# Fitting a minibinder to a Thermaceae mannosyltransferase

A phenylalanine stands out on one of this target's helices, its ring neighboured by leucine, lysines and a glutamate. Much of the surrounding site has the same mixed character, with small alanines and larger nonpolar side chains bordered by charges. The target is a dolichyl-phosphate-mannose-protein mannosyltransferase from Thermaceae, possibly just one domain of it.

Target sequence: MDFKELVNQAREAAENALKQAEAKFNEVKANLDKDGDGVPDQLEGVMNQAKQAAEQAKAKFEELKASLDKDGDGVPDQLKSLGEQARQAAEQAKAKAEELARAAQERLGKKS

Starting binder, 71 residues: SSEDKKEYLDRMFKEFRKKAKEDLEEADEIVEILAKKIKNEEEVEEIASSMFDGLAEHFLEVAEAFKKAAQ

A model of the two together, with the target as the first chain:
């Protein structure tokens, strides 16, 4: 498989994941119409943390871009650093999602 | 009220979506730079895929949080 095709597949997966997040958000809105007892405080926390994770990912990408602009002829050490920074962004997003899941479960458990 | 909560959530999601789209565009720009500077296509693919996989994981975890909130 061509390397451009693999990159395109990863990009499409990210775009599709964003579309899935939008679809689930719309389901939340529809449930507010049915009962009106939605969980706005919990959702506000989720949205704030999602925004902060997106801002942190953007900051890391800007740092990578600036590093490449200095003087990059494909130095292997710089390549390893870029890959590690991207992996760290993924790990941070994963950790935030786990925090959100625990917080949601604790709130539901206390209500039950 | 229910309408006020929906309007607030719409604004928050709109901001998240805007920043998520910016992250995707920045990742695309980085890939273009990498492809020009790095001869090894496998290393370019590894870095690019890691960036997009990280974004995908983040967006999917946000989707899961919304799914739980909709239940």
């Amino acid at each position: 498989m061509d390397f451009k095709e693999l990159v395109n597949q990863a990009r499409e997966a990210a775009e599709n994941a964003l579309k899935q997040a939008e679809a689930k958000f719309n389901e939340v809105k529809a449930n507010l119409d049915k009962d009106g007892d939605g969980v706005p405080d919990q959702l506000e926390g989720v949205m704030n943390q999602a925004k902060q994770a997106a801002e942190q990912a953007k900051a890391k990408f800007e740092e990578l871009k600036a590093s490449l602009d200095k003087d990059g002829d494909g130095v292997p050490d710089q390549l390893k650093s870029l890959g590690e920074q991207a992996r760290q962004a993924a790990e941070q997003a994963k950790a935030k999602a786990e925090e959100l899941a625990r917080a949601a479960q604790e709130r539901l458990g206390k209500k039950s | 009220s229910s309408e006020d909560k929906k309007e607030y959530l719409d604004r928050m999601f709109k901001e998240f979506r805007k920043k998520a789209k910016e992250d995707l565009e920045e990742a695309d720009e980085i890939v273009e730079i990498l492809a020009k500077k790095i001869k090894n296509e496998e290393e370019v693919e590894e870095i690019a895929s890691s960036m997009f996989d990280g974004l995908a994981e983040h967006f999917l975890e946000v989707a899961e949080a919304f799914k739980k909130a909709a239940q």

The binder has two helices joined by a loop. Its Ile30, Met51 and Leu55 gather around that ring, target Phe61, while its own phenylalanines lie against other stretches of the site. Nothing here has been assayed: all structures and binding effects are computed predictions. Each mutant is built from the best design so far, the incumbent, and compared with it.

## E43A

Binder Glu43, in the second helix, has no lasting contact with the target. Following E43A, predicted binding is reduced, and the starting design stays. The mutant cannot be placed reliably on the target, so contacts do not explain the loss.

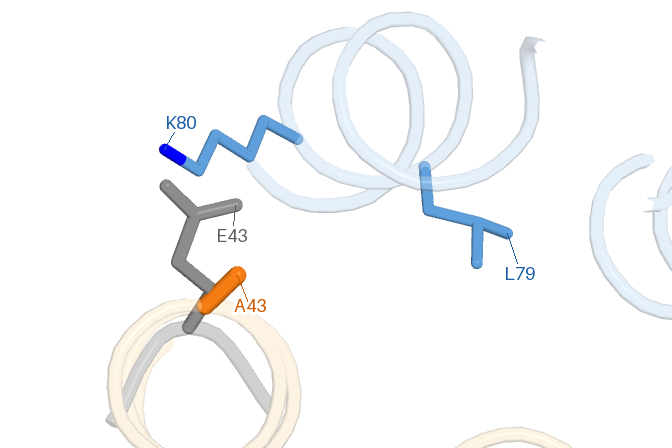
E43A near target Leu79 and Lys80, with the old side chain gray, the new one orange and target residues blue. Dashes in these pictures mark polar contacts in a single prediction; a bond that most other predictions lack is treated as absent in the text.

## E22L and V31A

In the first helix, binder Glu22 forms a salt bridge with target Lys58, and binder Val31 grazes target Val7. Provided both replacements are present, the binder's hold is expected to loosen, so neither is kept. No dependable bound arrangement emerges. Leucine cannot pair with a lysine's charge, a plausible cost, although the smaller alanine may also contribute.

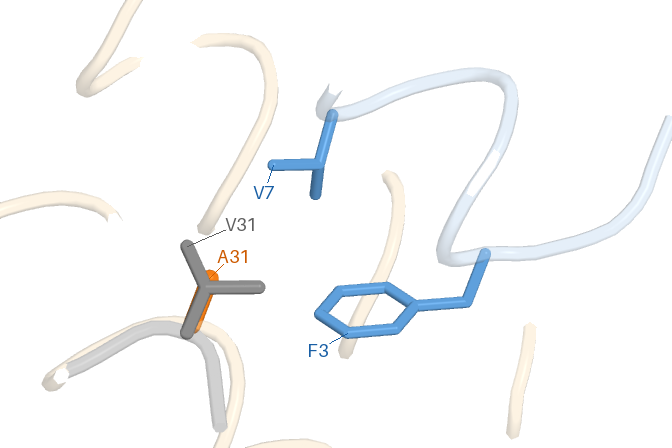
V31A with target Phe3 and Val7.

## I30P

Binder Ile30 rests against target Phe61 and Leu64. When I30P is introduced, the modelled complex is weaker, and the incumbent stands. The mutant's position is uncertain. Proline lacks the backbone amide hydrogen that a helix uses for hydrogen bonding, so it probably disturbs the first helix as well as the nonpolar fit.

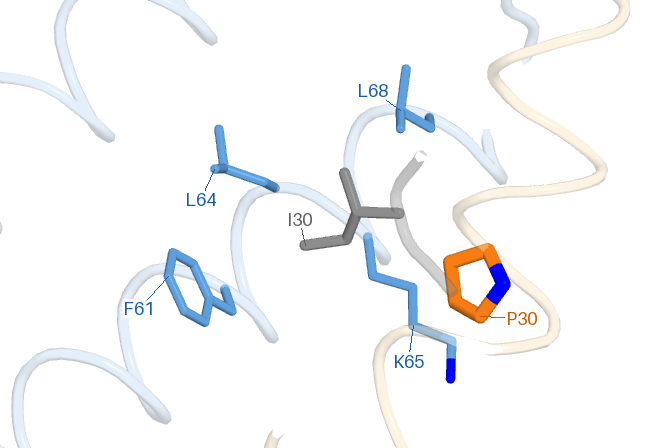
I30P laid onto the earlier design's pose, with target Phe61, Leu64, Lys65 and Leu68.

## V31T and F52Y

Binder Val31 only brushes the target, whereas binder Phe52, in the second helix, lies across target Val7, Ala10 and Arg11. The double mutant is predicted to be affinity-enhancing and becomes the incumbent.

Binder Tyr52 keeps the same partners, and Thr31 has no stable contact. Tyrosine preserves the ring while adding a hydroxyl that may suit an edge beside arginine, and threonine may tolerate exposure better than valine. The contacts do not reveal which replacement helps.

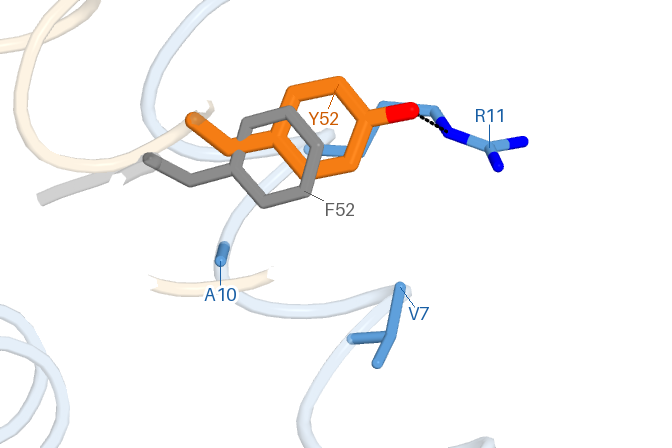
F52Y with target Val7, Ala10 and Arg11.

## M12D

Binder Met12, in the first helix, touches target Glu44 and Met47. Following M12D, computed binding is enhanced, and the replacement is carried forward.

Binder Asp12 still meets target Met47 and adds a salt bridge to target Lys51. Farther along, binder Glu26 comes against target Glu62. The new charge pair is the likeliest source of the gain: near a lysine, a short acid can offer more than a long nonpolar chain.

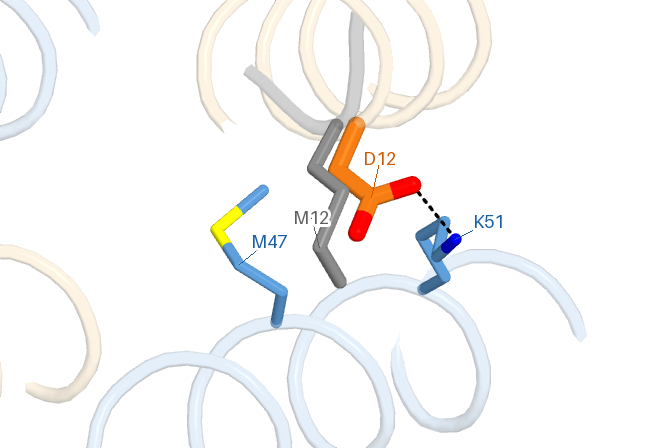
M12D, with the old binder laid onto the new pose, beside target Met47 and Lys51.

## I30W and S50Y

Binder Ile30 now contacts target Phe61, Leu64 and Lys65, while binder Ser50 hydrogen-bonds to the backbone of target Gly83. With I30W and S50Y present, the predicted hold loosens greatly, and both are discarded.

No trustworthy pose is found. Each replacement puts a large ring where a smaller side chain already reaches the target, so crowding at either position is a reasonable suspicion.

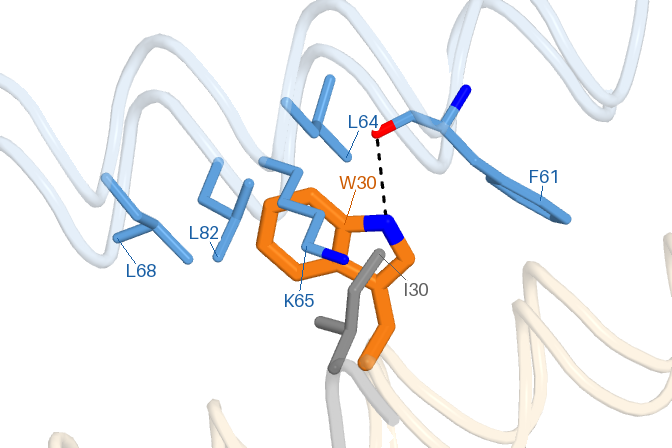
I30W among target Phe61, Leu64, Lys65, Leu68 and Leu82.

## A27F and E45M

Binder Ala27 touches target Phe61 from the first helix, and binder Glu45 lies along target Phe3 and Val7 from the second. When A27F and E45M are introduced, the computed complex is far weaker, leaving the incumbent in place.

The bound geometry is unresolved. Phenylalanine may not fit the space alanine occupies, but its effect cannot be separated from that of removing the glutamate's charge.

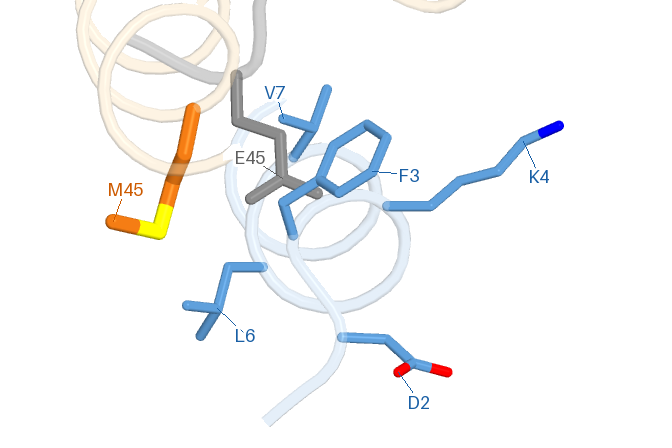
E45M with target Asp2, Phe3, Lys4, Leu6 and Val7.

## L60M

Binder Leu60, in the second helix, covers target Ala17. Mutant L60M is predicted to be roughly affinity-preserving, so the incumbent keeps its leucine.

The methionine reaches target Gln20 as well as Ala17, and binder Arg17 settles against target Glu22. One flexible nonpolar chain apparently serves about as well as another here, and the added contacts bring no clear benefit.

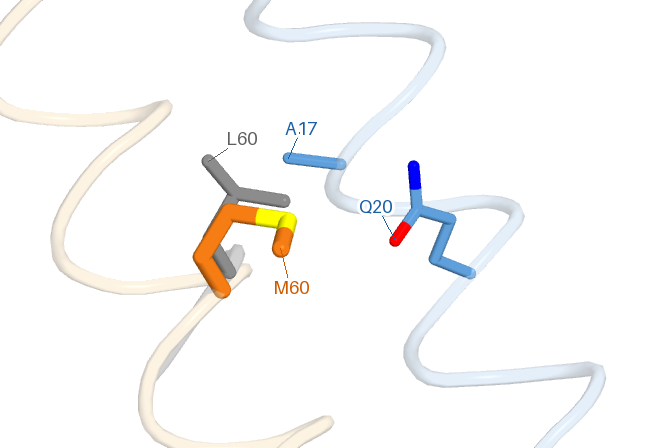
L60M beside target Ala17 and Gln20.

## E15K and A69K

Binder Glu15 forms a salt bridge with target Lys51, and binder Ala69, near the end of the chain, touches target Leu43. Following E15K and A69K, modelled binding is reduced, and the pair is dropped.

Binder Lys69 reaches target Gln42, Leu43 and Leu108, but binder Lys15 finds no lasting partner. Binder Lys19 and Lys37 also lose some packing. Reversing the charge opposite target Lys51 may cost more than the longer side chain at position 69 recovers.

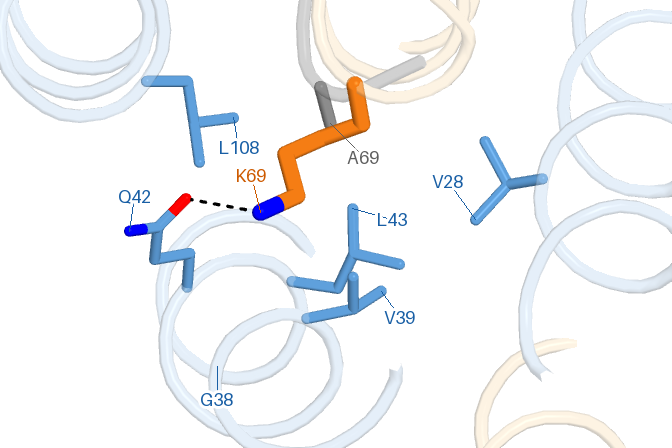
A69K amid target residues including Val39, Gln42, Leu43 and Leu108.

## K37F

At the end of the first helix, binder Lys37 lies against target Leu68 and Gly72 and hydrogen-bonds to that leucine's backbone. Provided K37F is present, the hold is expected to loosen sharply, so lysine stays.

The ring sits instead against target Leu79 and Ala86. Binder Leu34 loses target Leu68 and binder Ile47 loses target Leu79, although some contacts appear elsewhere. A phenylalanine side chain cannot donate the lost hydrogen bond, and it seems to displace existing packing in finding a nonpolar home.

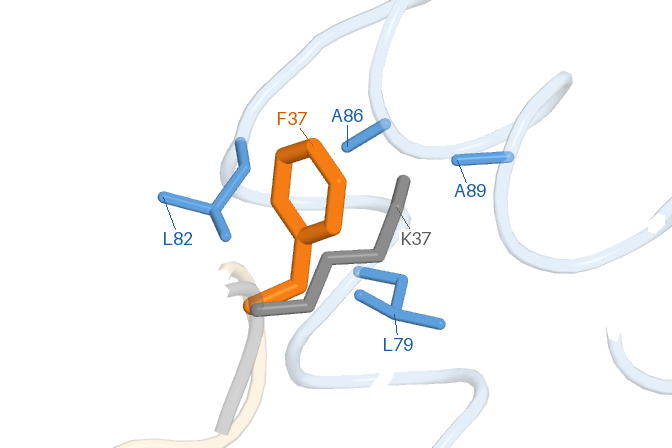
K37F, with the old binder laid onto the new pose, near target Leu79, Leu82, Ala86 and Ala89.

## A20R and K37V

Binder Ala20 touches target Leu18, and binder Lys37 holds the backbone of target Leu68. When A20R and K37V are introduced, the predicted complex is weaker, and neither is retained.

Binder Arg20 spans target Leu18 and Ala54, but binder Val37 makes no persistent contact. Binder Glu15 also loses its bridge to target Lys51, and binder Phe16 leaves target Leu18. The arginine may unsettle its neighbours, while valine, like phenylalanine before it, cannot supply the lysine's hydrogen bond.

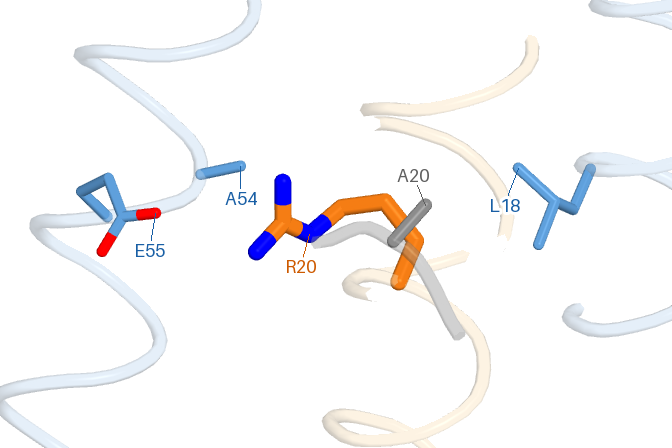
A20R with target Leu18, Ala54 and Glu55.

## S50L and A70P

Binder Ser50 hydrogen-bonds to the backbone of target Gly83. Binder Ala70 touches target Glu27 and Val28, and its backbone bonds to target Asn31. This mutant is computed to be affinity-lowering and is set aside.

Binder Leu50 still touches target Gly83 and binder Pro70 still touches target Val28, but both hydrogen bonds disappear. Either loss could matter, as could proline's effect on the end of the helix.

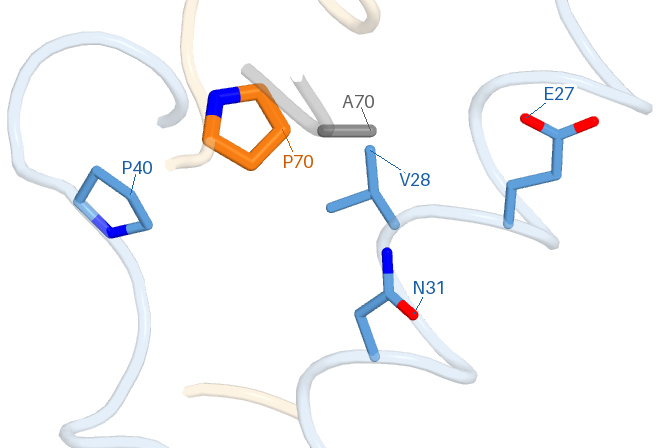
A70P with target Glu27, Val28, Asn31 and Pro40.

## E26L and E57I

Binder Glu26 touches target Phe61 and bridges to target Lys65, but also sits against the like charge of target Glu62. Binder Glu57 similarly lies near target Glu91. Following E26L and E57I, predicted binding is enhanced, and this mutant becomes the incumbent.

Binder Leu26 nestles among target Lys58, Phe61 and Glu62, while binder Ile57 meets target Ala90. Relief of repulsion and added nonpolar contact probably outweigh the sacrificed salt bridge. Notice that lysine and glutamate have hydrocarbon stems against which a leucine can rest.

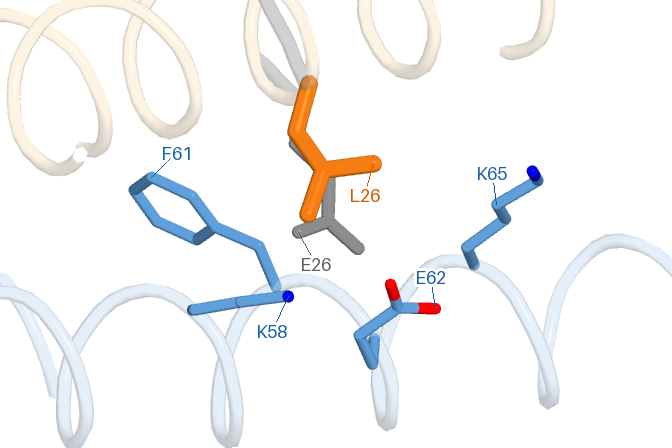
E26L with target Lys58, Phe61, Glu62 and Lys65.

## L26Q

Binder Leu26 contacts target Lys58, Phe61 and Glu62. With L26Q present, the modelled hold loosens, so leucine remains.

Glutamine retains only target Phe61, and binder Ser50 loses its hydrogen bond to the target backbone. Since both side chains are neutral, this single replacement suggests that leucine contributes through nonpolar packing, beyond simply lacking a negative charge.

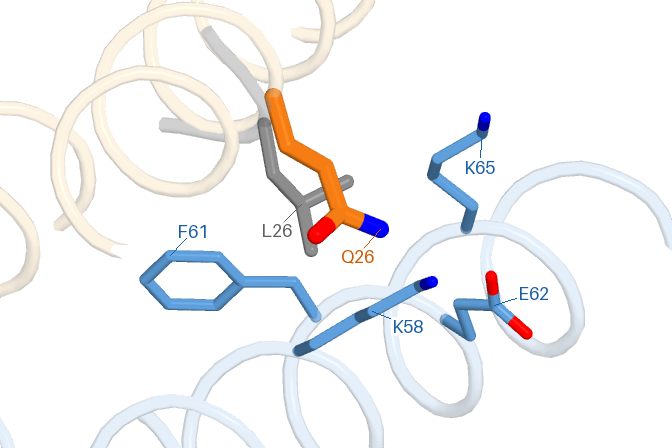
L26Q beside target Lys58, Phe61, Glu62 and Lys65.

## K19I and F66L

Binder Lys19 lies against target Lys51 and Glu55, forming a salt bridge with the latter. Binder Phe66 is surrounded by target Ala21, Lys24, Phe25, Leu43, Val46 and Met47. When K19I and F66L are introduced, the computed complex is tighter, and both are carried forward.

Binder Ile19 covers target Lys51, Ala54 and Glu55, whereas binder Leu66 touches only target Phe25 and Val46. Binder Tyr8 and Leu9 gain packing against target Glu44, although the like charge of binder Asp12 also approaches it. Isoleucine may suit the alanine and its flanking stems, and the smaller leucine may let the helices settle differently. Neither is tested alone.

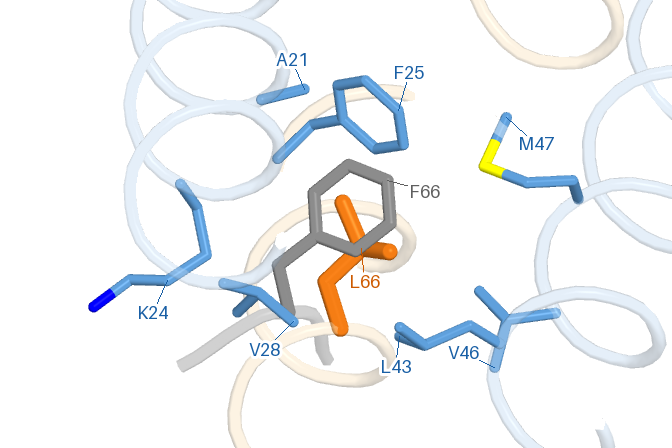
F66L among target residues including Phe25, Leu43, Val46 and Met47.

## I33Y and E45K

Binder Ile33 rests on target Lys65 and Leu68, and binder Glu45 on target Phe3, Leu6 and Val7. The double mutant is predicted to be affinity-lowering, and the incumbent stands.

Binder Lys45 keeps the same partners. Binder Tyr33 stays on target Leu68 and bonds to its backbone, but leaves target Lys65. Far away, binder Tyr8 loses its hydrogen bond and packing with target Glu44. A local change may thus shift a long helix enough to cost contacts at its other end.

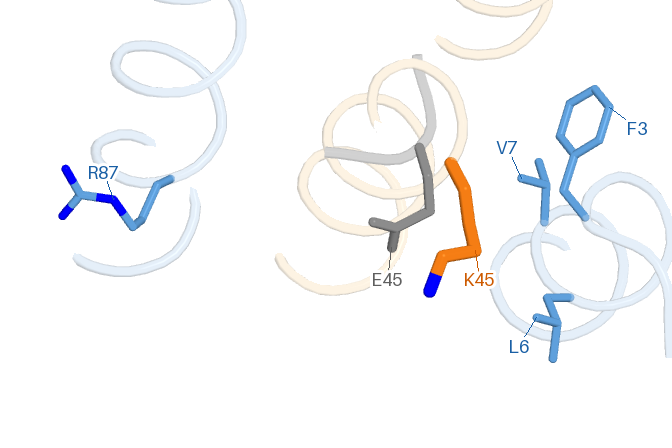
E45K with target Phe3, Leu6, Val7 and Arg87.

## E22R and E29K

Binder Glu22 and Glu29 form salt bridges with target Lys58 and Lys65, respectively. Following E22R and E29K, predicted binding is reduced, so both glutamates stay.

Binder Arg22 now faces the like charge of target Lys58, and binder Lys29 has no settled partner. The loss probably reflects broken charge complementarity along this row of target lysines, though each replacement's share is unknown.

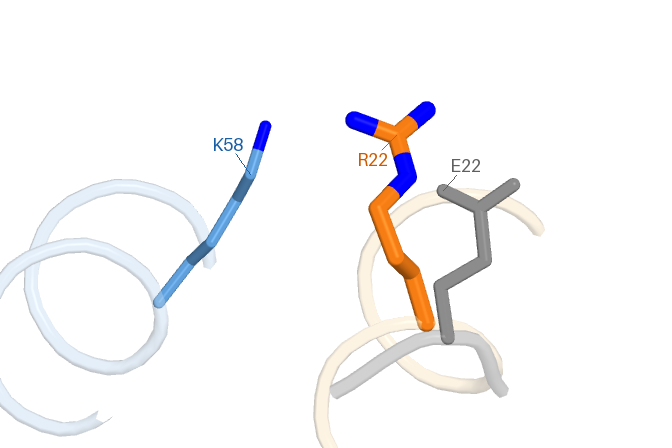
E22R beside target Lys58.

## The final design

The best design overall is the incumbent established by K19I and F66L. It carries M12D, K19I, E26L, V31T, F52Y, E57I and F66L. It is predicted to bind far better than the starting design, and its interface is modelled with confidence.

Final sequence: SSEDKKEYLDRDFKEFRKIAKEDLELADEITEILAKKIKNEEEVEEIASSMYDGLAIHFLEVAEALKKAAQ

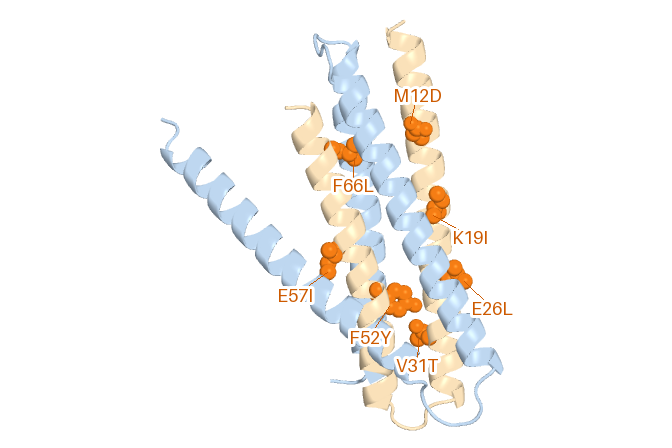
The whole final complex, with the target pale blue, the binder pale orange and side chains that differ from the start as orange spheres.

## What this target wants from a binder

The predictions favor medium-sized nonpolar side chains around target Phe61, supplied by binder Leu26, Ile30, Met51 and Leu55. Binder Phe13, Phe16 and Phe59 cover the surface around target Leu18 and Met47, though these rings are never varied. Binder Ile19, Thr31, Tyr52, Ile57 and Leu66 are supported only as members of paired replacements.

Along the first helix, the predictions favor acids facing the target's lysines: binder Asp12 and Glu15 for Lys51, binder Glu22 for Lys58, and binder Glu29 for Lys65. They also favor side chains that hydrogen-bond to the target backbone, most clearly binder Lys37.

The changes to avoid, by these predictions, are proline at binder position 30, glutamine in place of Leu26 and nonpolar replacements for Lys37. Paired replacements add more tentative warnings against large rings at binder positions 27, 30, 33 and 50, and against positive charges opposite the target's lysines.